# An antibody meets the loops of a fimbrial protein

The surface this antibody Fv covered, on a fimbrial protein from Pseudoalteromonas, was almost all loop, mixing small polar side chains and scattered charges with a few hydrophobic residues.

Target sequence: MNKIKFLTLLLAFSGTVNASCNKYACEGVSNVVFSSVVATTDEVKIKFHEGTDATLSCSLDNDNAALLNSQSANYRNMQSMLLTAIAANLPIALKFDNTSPICEVESIEVKVVE

Starting Fv: VH: EVQLVQSGAEVKKPGSSVKVSCKASGGTSSRYWISWVRQAPGQGLEWMGVIDPTYGRTNYAQKFQGRVTITADESTSTAYMELSSLRSEDTAVYYCARTEGAGGLLAYWGQGTLVTVSS VL: NFMLTQPHSVSESPGKTVTISCTRSSGSIEDQNYQWYQQRPGSAPTTVIYEDSKRPSGVPDRFSGSIDSSSNSASLTISGLKTEDEADYYCQSFSGSPYAVVFGGGTKLTVL

Computed backbone of the complex, before any changes:
């Protein structure tokens, strides 16, 4: 994301476009909401941009990431929706499990392009 | 119902270490964190740190960084807090508390363990 | 990162109403949950309010919690004061990254 200088014809984006988060959810266009998605042996992690976590009631891990636990009943559907949204940079809303002190994704909503 | 039972009171000399245990029983929640909170005589509550027993992740208050170690043994449902290089100012009641759910609520508290540091 | 400031003490007569404030030093009060704990001498704290305004089972409805965005504060209100309400009261919030619990300094409630 760094290294590209856009001269004269750029709209002046002030660089404050952030995910819209409250205590239990984050939403926005996919590349605004997260910086990467990482698959490990046991789980998929959703890494957020720095500063996203200020309003969340759950804790992100040391990598600034939320968890998509592979033991969730709807894990494969949620993973597929996540990957689809990333590939097309679609609007996405993530809700976190309010019964967990760690940020674990409870639901994913992918919105059609507006 | 969740119960947290802590080890008994201790008297320690300055410069030594103390390790307080906190055994959980009851309850069915699979996701919780254990915090340690202390209270010096006549003073307020002071958060020391937390452990996620499932993943072994810890975070410590900056004031205690380097002196506190929090561990957990899931096979015995027991968390431990060890505080080293004790000083007289560390005389306090030490509580374990269990966080269930988001939002940082300390839903269940142990009975407290008095640690007295004196020469 | 932020501090919670409470009055050191408050007092009021039985049957009256008292409000204990908890002011957040930075960031918005609305962005996190606020809990209130009651602590009697020699005992562990117990929850009287969680998630700003909710009461655990067994806590009387004369205990209420509220948020005031204009003063950036949370409040515990106890109506119909009883002598058994005499205790220390702590507000609490937290930070999610890194996870940290933040307590207010505590308020001694005297019922006279």
């Amino acid at each position: 994301m760094n290294k590209i200088k856009f001269l004269t014809l750029l709209l002046a984006f002030s660089g404050t476009v952030n995910a819209s988060c409250n205590k239990y959810a984050c939403e926005g266009v996919s590349n605004v909401v997260f910086s990467s998605v990482v698959a490990t042996t046991d789980e998929v992690k959703i890494k957020f941009h720095e500063g996203t976590d200020a309003t969340l009631s759950c804790s992100l891990d040391n990598d600034n990431a939320a968890l998509l636990n592979s033991q969730s009943a709807n894990y494969r559907n949620m993973q597929s929706m996540l990957l689809t949204a990333i590939a097309a940079n679609l609007p996405i809303a993530l809700k976190f499990d309010n019964t967990s002190p760690i940020c674990e994704v409870e639901s994913i909503e992918v919105k059609v392009v507006e | 119902e969740v119960q947290l039972v802590q080890s008994g009171a201790e008297v320690k000399k300055p410069g030594s270490s103390v390790k307080v245990s906190c055994k959980a029983s009851g309850g069915t929640s699979s996701r919780y964190w254990i915090s340690w909170v202390r209270q010096a005589p006549g003073q307020g509550l002071e958060w020391m740190g937390v452990i996620d027993p499932t993943y072994g992740r810890t975070n410590y208050a900056q004031k205690f960084q380097g002196r506190v170690t929090i561990t957990a043994d899931e096979s015995t449902s027991t968390a431990y807090m060890e505080l080293s290089s004790l000083r007289s100012e560390d005389t306090a009641v030490y509580y374990c508390a269990r966080t269930e759910g988001a939002g940082g609520l300390l839903a269940y508290w142990g009975q407290g363990t008095l640690v007295t540091v004196s020469s | 990162n932020f501090m919670l400031t409470q009055p050191h003490s408050v007092s009021e007569s039985p049957g009256k109403t008292v409000t204990i404030s908890c002011t957040r030093s930075s960031g918005s009060i609305e962005d996190q949950n606020y809990q209130w704990y009651q602590q009697r001498p020699g005992s562990a704290p117990t929850t009287v309010i969680y998630e700003d305004s909710k009461r655990p089972s067994g806590v009387p409805d004369r205990f209420s919690g509220s948020i005031d965005s204009s003063s950036n504060s949370a409040s515990l209100t106890i109506s119909g004061l009883k002598t058994e309400d005499e205790a220390d009261y702590y507000c609490q919030s937290f930070s999610g990254s890194p996870y940290a619990v933040v307590f207010g300094g505590g308020t001694k409630l005297t019922v006279l």

Numbering runs sequentially along each chain, without an antibody scheme. Every structure and every effect on binding was computed by a predictive model rather than measured. Each step applied swaps to the baseline, the best design up to that point.

## Heavy CDR3 and light CDR1

The first step, heavy G101R, improved predicted binding and became the baseline. Like the glycine, the arginine only grazed the target loop from Asn98 to Pro101. The contacts did not explain the gain, though replacing a flexible glycine may have steadied heavy CDR3.

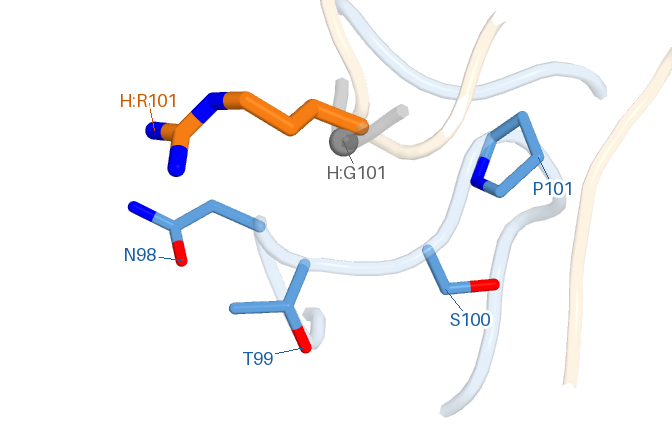
Heavy G101R, with the old residue in gray, the new in orange and target Asn98 to Pro101 in blue. Here and below, any dashes link polar atoms that lie close in one sampled model; the text follows the consensus of the predictions, so the two can differ.

Light D31Q/N33F made predicted binding stronger and was kept. Light Asn33 had hydrogen-bonded to target Lys23, whereas phenylalanine lay against target Lys23, Tyr24 and Ser57. Light Gln31 loosened the contact with target Thr55, and heavy Tyr55 gained a hydrogen bond to target Glu43. A ring plausibly suited the neighboring tyrosine and the lysine's carbon chain, but neither swap was tested alone.

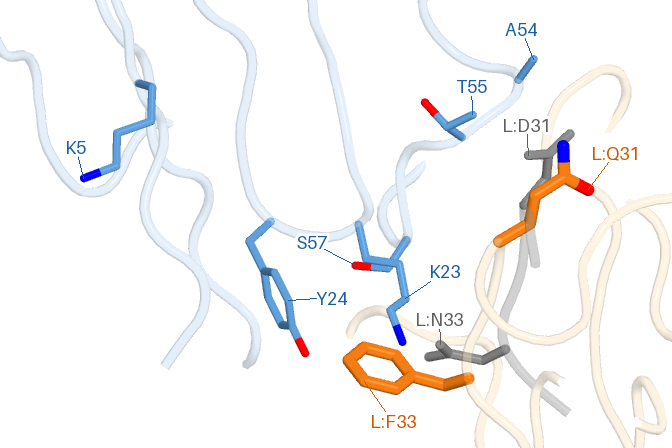
Light D31Q/N33F beside target Lys23, Tyr24, Thr55 and Ser57.

## Heavy CDR2 and the light chain's rings

Heavy Y55F left predicted binding about unchanged, so tyrosine stayed. Removing the hydroxyl cost the bond to target Glu43, while the ring settled against target Asp61, Leu67 and Ile102, apparently an even trade.

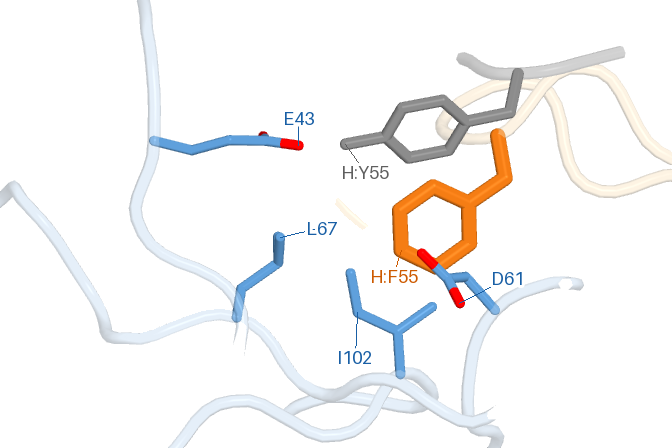
Heavy Y55F with target Glu43, Asp61, Leu67 and Ile102.

With heavy R57K/R101Y and light F33W/F94L, predicted binding was far weaker, and the baseline stood. Heavy Arg57 had rested on target Asp61 and Asn62, and both light phenylalanines on target Ser57. The variant could not be placed reliably, leaving no new contacts to explain the loss.

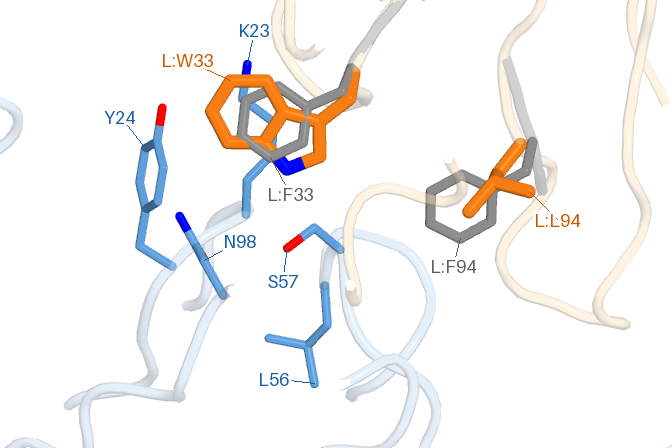
Light F33W/F94L, overlaid on the earlier pose, near target Lys23, Tyr24 and Ser57.

## Around target Pro101 and Ile102

Heavy S30R/R31Y/W33L strengthened predicted binding and was carried forward. Heavy Arg30 reached target Gln71, where serine had had no steady partner. Heavy Tyr31 gave up arginine's salt bridge to target Glu104 but packed against that residue, Pro101 and Ile102. The smaller heavy Leu33 kept only target Pro101, while light Tyr99 met target Ser59. Aromatic rings often sit well on proline, which may have helped here.

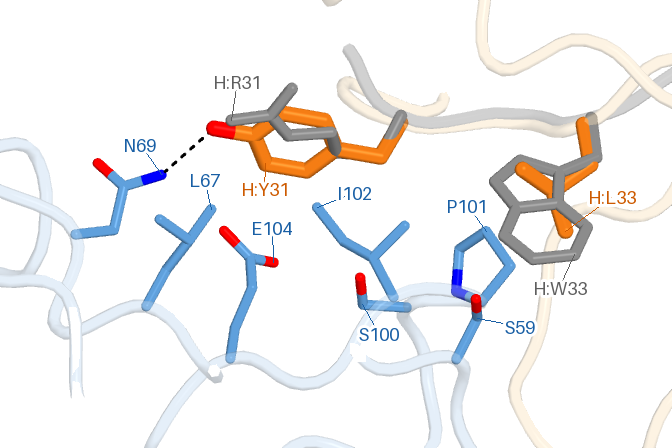
Heavy R31Y/W33L facing target Ser59, Pro101, Ile102 and Glu104.

Heavy D52I with light Q31D/S97A improved predicted binding, giving a new baseline. Heavy position 52 still only skimmed target Ile102, but no longer put a charge beside that hydrophobic side chain, a possible benefit. Light Ala97 touched target Ala54 as well as Asp53, and the restored light Asp31 stayed peripheral. Heavy Tyr55 gained packing against target Leu60 and Asp61, while light Tyr99 eased off target Ser59.

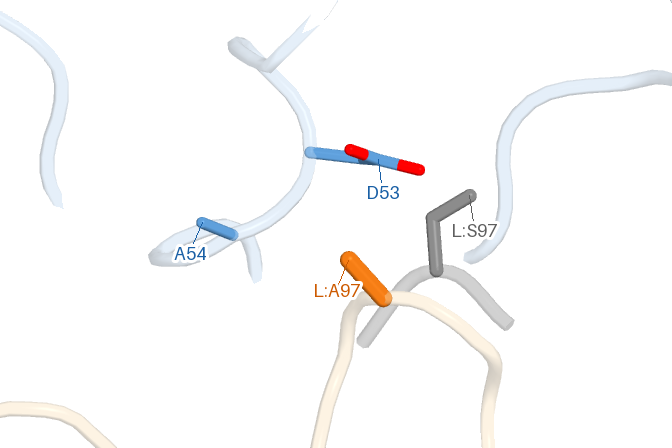
Light S97A beside target Asp53 and Ala54, with the old binder overlaid on the new pose.

Heavy Y31V/Y55I sharply reduced predicted binding and was dropped. Heavy Tyr31 had covered target Leu67, Pro101, Ile102 and Glu104, and heavy Tyr55 target Leu60, Asp61 and Ile102. Shorter, branched side chains perhaps could not span these surfaces, though no trustworthy pose emerged to show it.

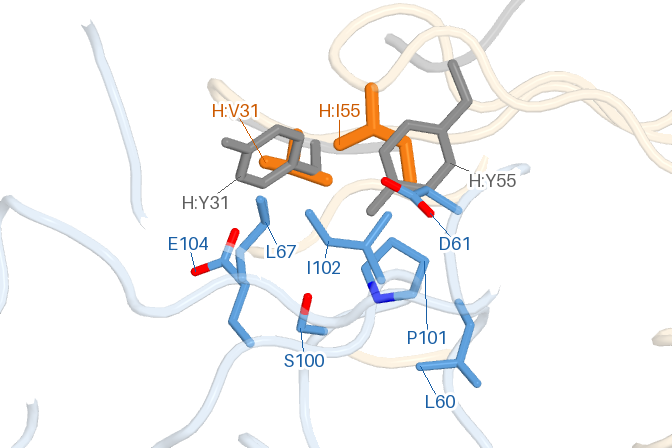
Heavy Y31V/Y55I with target Leu60, Asp61, Leu67, Pro101 and Ile102.

After heavy L33Y/Y55W and light F33L, predicted binding was much the same, and the baseline held. Heavy Tyr33 added target Ile102, and heavy Trp55 spread onto target Ser59 and Leu67. But the pose changed, and light Leu33 met target Thr99 instead of the Lys23 patch. Gains on one chain may have offset losses on the other.

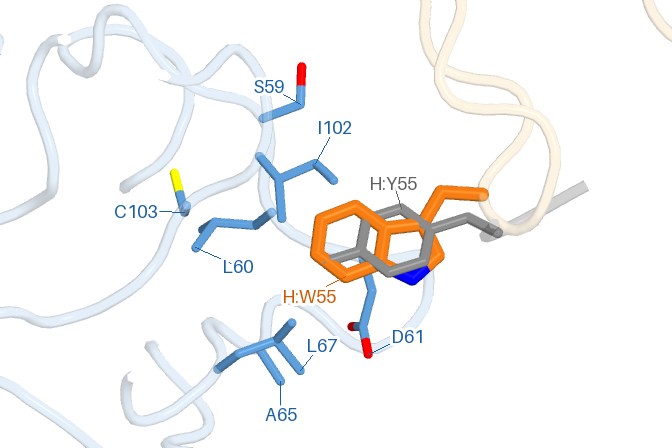
Heavy Y55W among target Ser59, Leu60, Asp61, Leu67 and Ile102.

## Along the target's Ser57 loop

Heavy L33I/I52W/G103N weakened predicted binding and was set aside. Heavy Trp52 gained a hydrogen bond to target Ser59, but heavy Ile33 drew back from target Pro101, and heavy Asn103 lost glycine's backbone bond to target Ser57. Light Gln32 traded its bond to target Ala54 for one to Ser57, and the salt bridge from light Asp52 to target Lys23 disappeared. The new bonds apparently could not cover these losses.

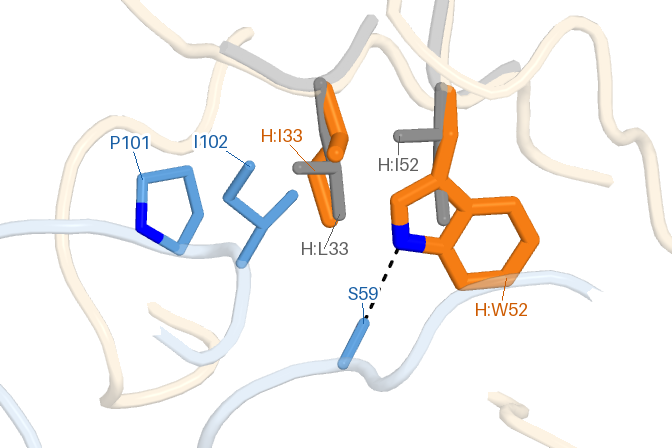
Heavy L33I/I52W near target Ser59, Pro101 and Ile102.

Predicted binding was stronger with heavy R57K/L105V and light S95V/Y99M, which all entered the baseline. Heavy Arg57 had bonded to the backbone of target Leu60; lysine engaged that of Asp61 too, a natural role for its amine. Flexible light Met99 packed against target Ser59, which tyrosine had only brushed. Light Val95 skimmed target Ala54, and heavy Val105 made no lasting contact. Elsewhere, light Glu30 gained a backbone bond to target Lys23, while light Phe94 left target Ser57. No single swap could take the credit.

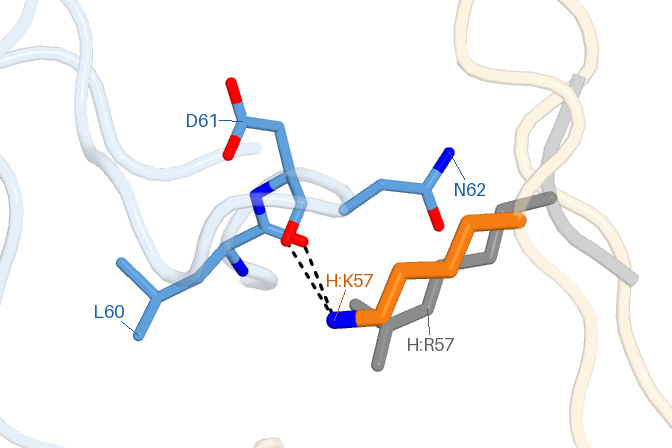
Heavy R57K alongside target Leu60, Asp61 and Asn62.

## Heavy CDR3 and its flanking loops

Heavy Y31T/G103R with light F33D greatly reduced predicted binding and was discarded. Heavy Arg103 found new hydrogen bonds, and light Asp33 formed a salt bridge with target Lys23. Yet the backbone pairings of heavy Gly103 with target Ser57 and heavy Ala102 with target Asn98 vanished. Heavy Thr31 retained only target Ile102, and light Asp33 lost target Tyr24 and Ser57. Added polar contacts seemed a poor substitute for close fit.

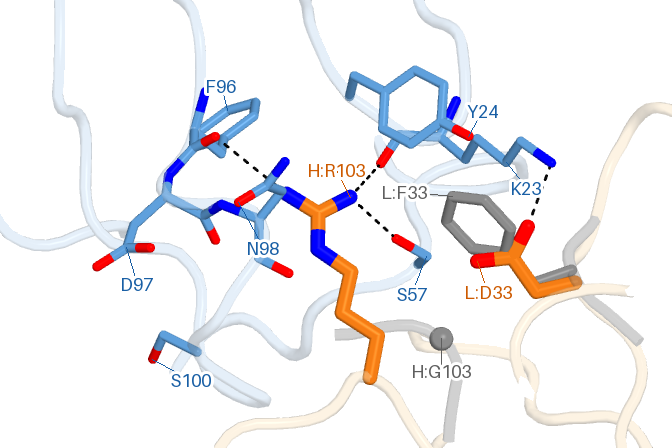
Heavy G103R and light F33D with target Lys23, Ser57, Phe96, Asp97 and Asn98.

Heavy Y31R/R101G and light A97S, all returns to starting residues, weakened predicted binding and were not kept. Heavy Arg31 recovered its salt bridge to target Glu104 but lost Leu67 and Pro101, and light Ser97 bonded to target Asp53. Heavy Ala102 lost a backbone bond to target Ser100, consistent with a neighboring glycine loosening the loop.

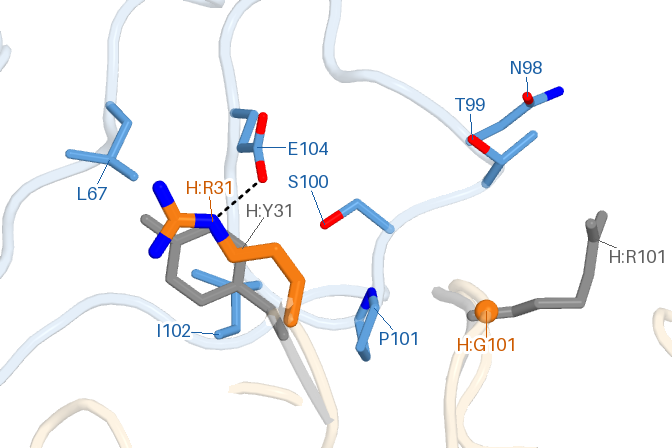
Heavy Y31R/R101G near target Leu67, Ser100, Pro101, Ile102 and Glu104.

Predicted binding also fell with heavy E100H/R101F/G103H, leaving the baseline in place. Heavy His100 stayed marginal, while heavy Phe101 came to rest on target Thr99. Heavy His103 lost the backbone bond to target Ser57, as every replacement there had, suggesting that the bond depended on glycine's small size or flexibility.

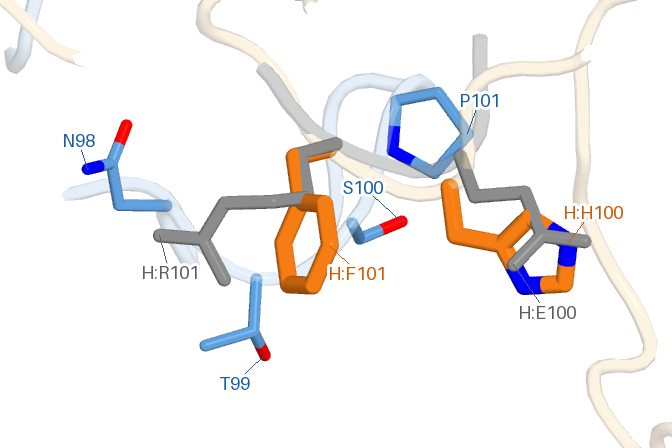
Heavy E100H/R101F beside target Asn98 to Pro101.

## Light CDR1 at target Ala54

Light Q32N left predicted binding essentially unchanged, and glutamine was retained. The backbone bond to target Lys23 survived, but the shorter amide no longer reached the backbone of target Ala54. That bond seemingly contributed little.

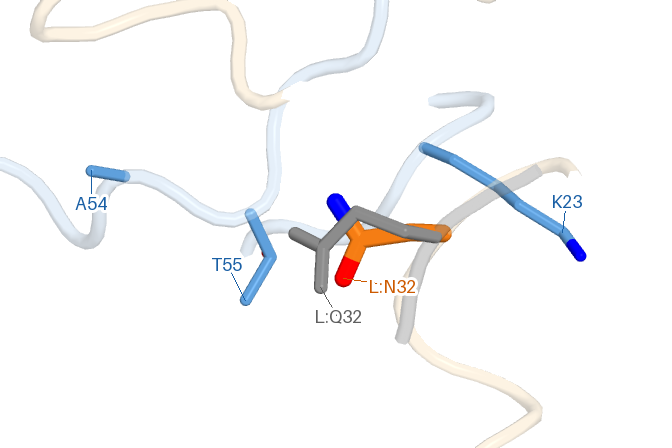
Light Q32N with target Lys23, Ala54 and Thr55.

## What this surface wants

The best design came from the step combining heavy R57K/L105V with light S95V/Y99M. Its interface was confidently modelled, and its predicted binding was far stronger than at the start.

Final Fv: VH: EVQLVQSGAEVKKPGSSVKVSCKASGGTSRYYLISWVRQAPGQGLEWMGVIIPTYGKTNYAQKFQGRVTITADESTSTAYMELSSLRSEDTAVYYCARTERAGGVLAYWGQGTLVTVSS VL: NFMLTQPHSVSESPGKTVTISCTRSSGSIEDQFYQWYQQRPGSAPTTVIYEDSKRPSGVPDRFSGSIDSSSNSASLTISGLKTEDEADYYCQSFVGAPMAVVFGGGTKLTVL

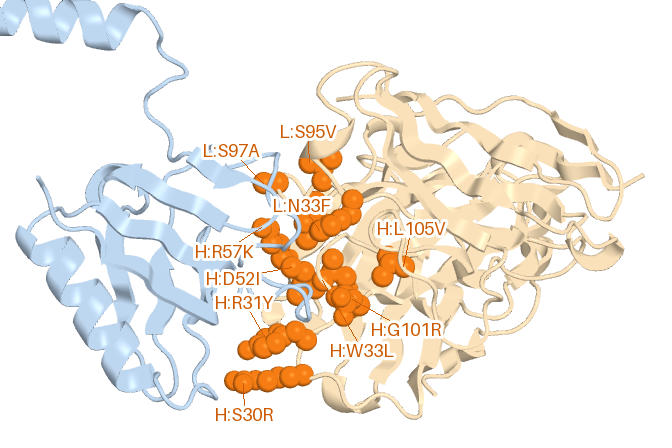
The final complex, with the target pale blue, the binder pale orange and side chains that differ from the start as orange spheres.

The predictions favored small residues at the center, with heavy Ala102 and Gly103 pairing backbone to backbone with target Asn98, Ser100 and Ser57. Next to them, arginine over glycine at heavy 101 was the only gain isolated by a single swap, so the other preferences are more tentative.

On the flanks, the favored designs had rings: heavy Tyr31 over target Pro101 and Ile102, light Phe33 against target Lys23 and Tyr24, and an aromatic at heavy 55, where tyrosine and phenylalanine fared alike. They also carried medium-sized hydrophobic side chains at heavy 33, heavy 52 and light 99, a lysine at heavy 57 for the target's backbone, and light Asp52 opposite target Lys23.

The predictions disfavored combinations that enlarged heavy Gly103 or removed the ring at heavy 31, even when they brought new hydrogen bonds or salt bridges.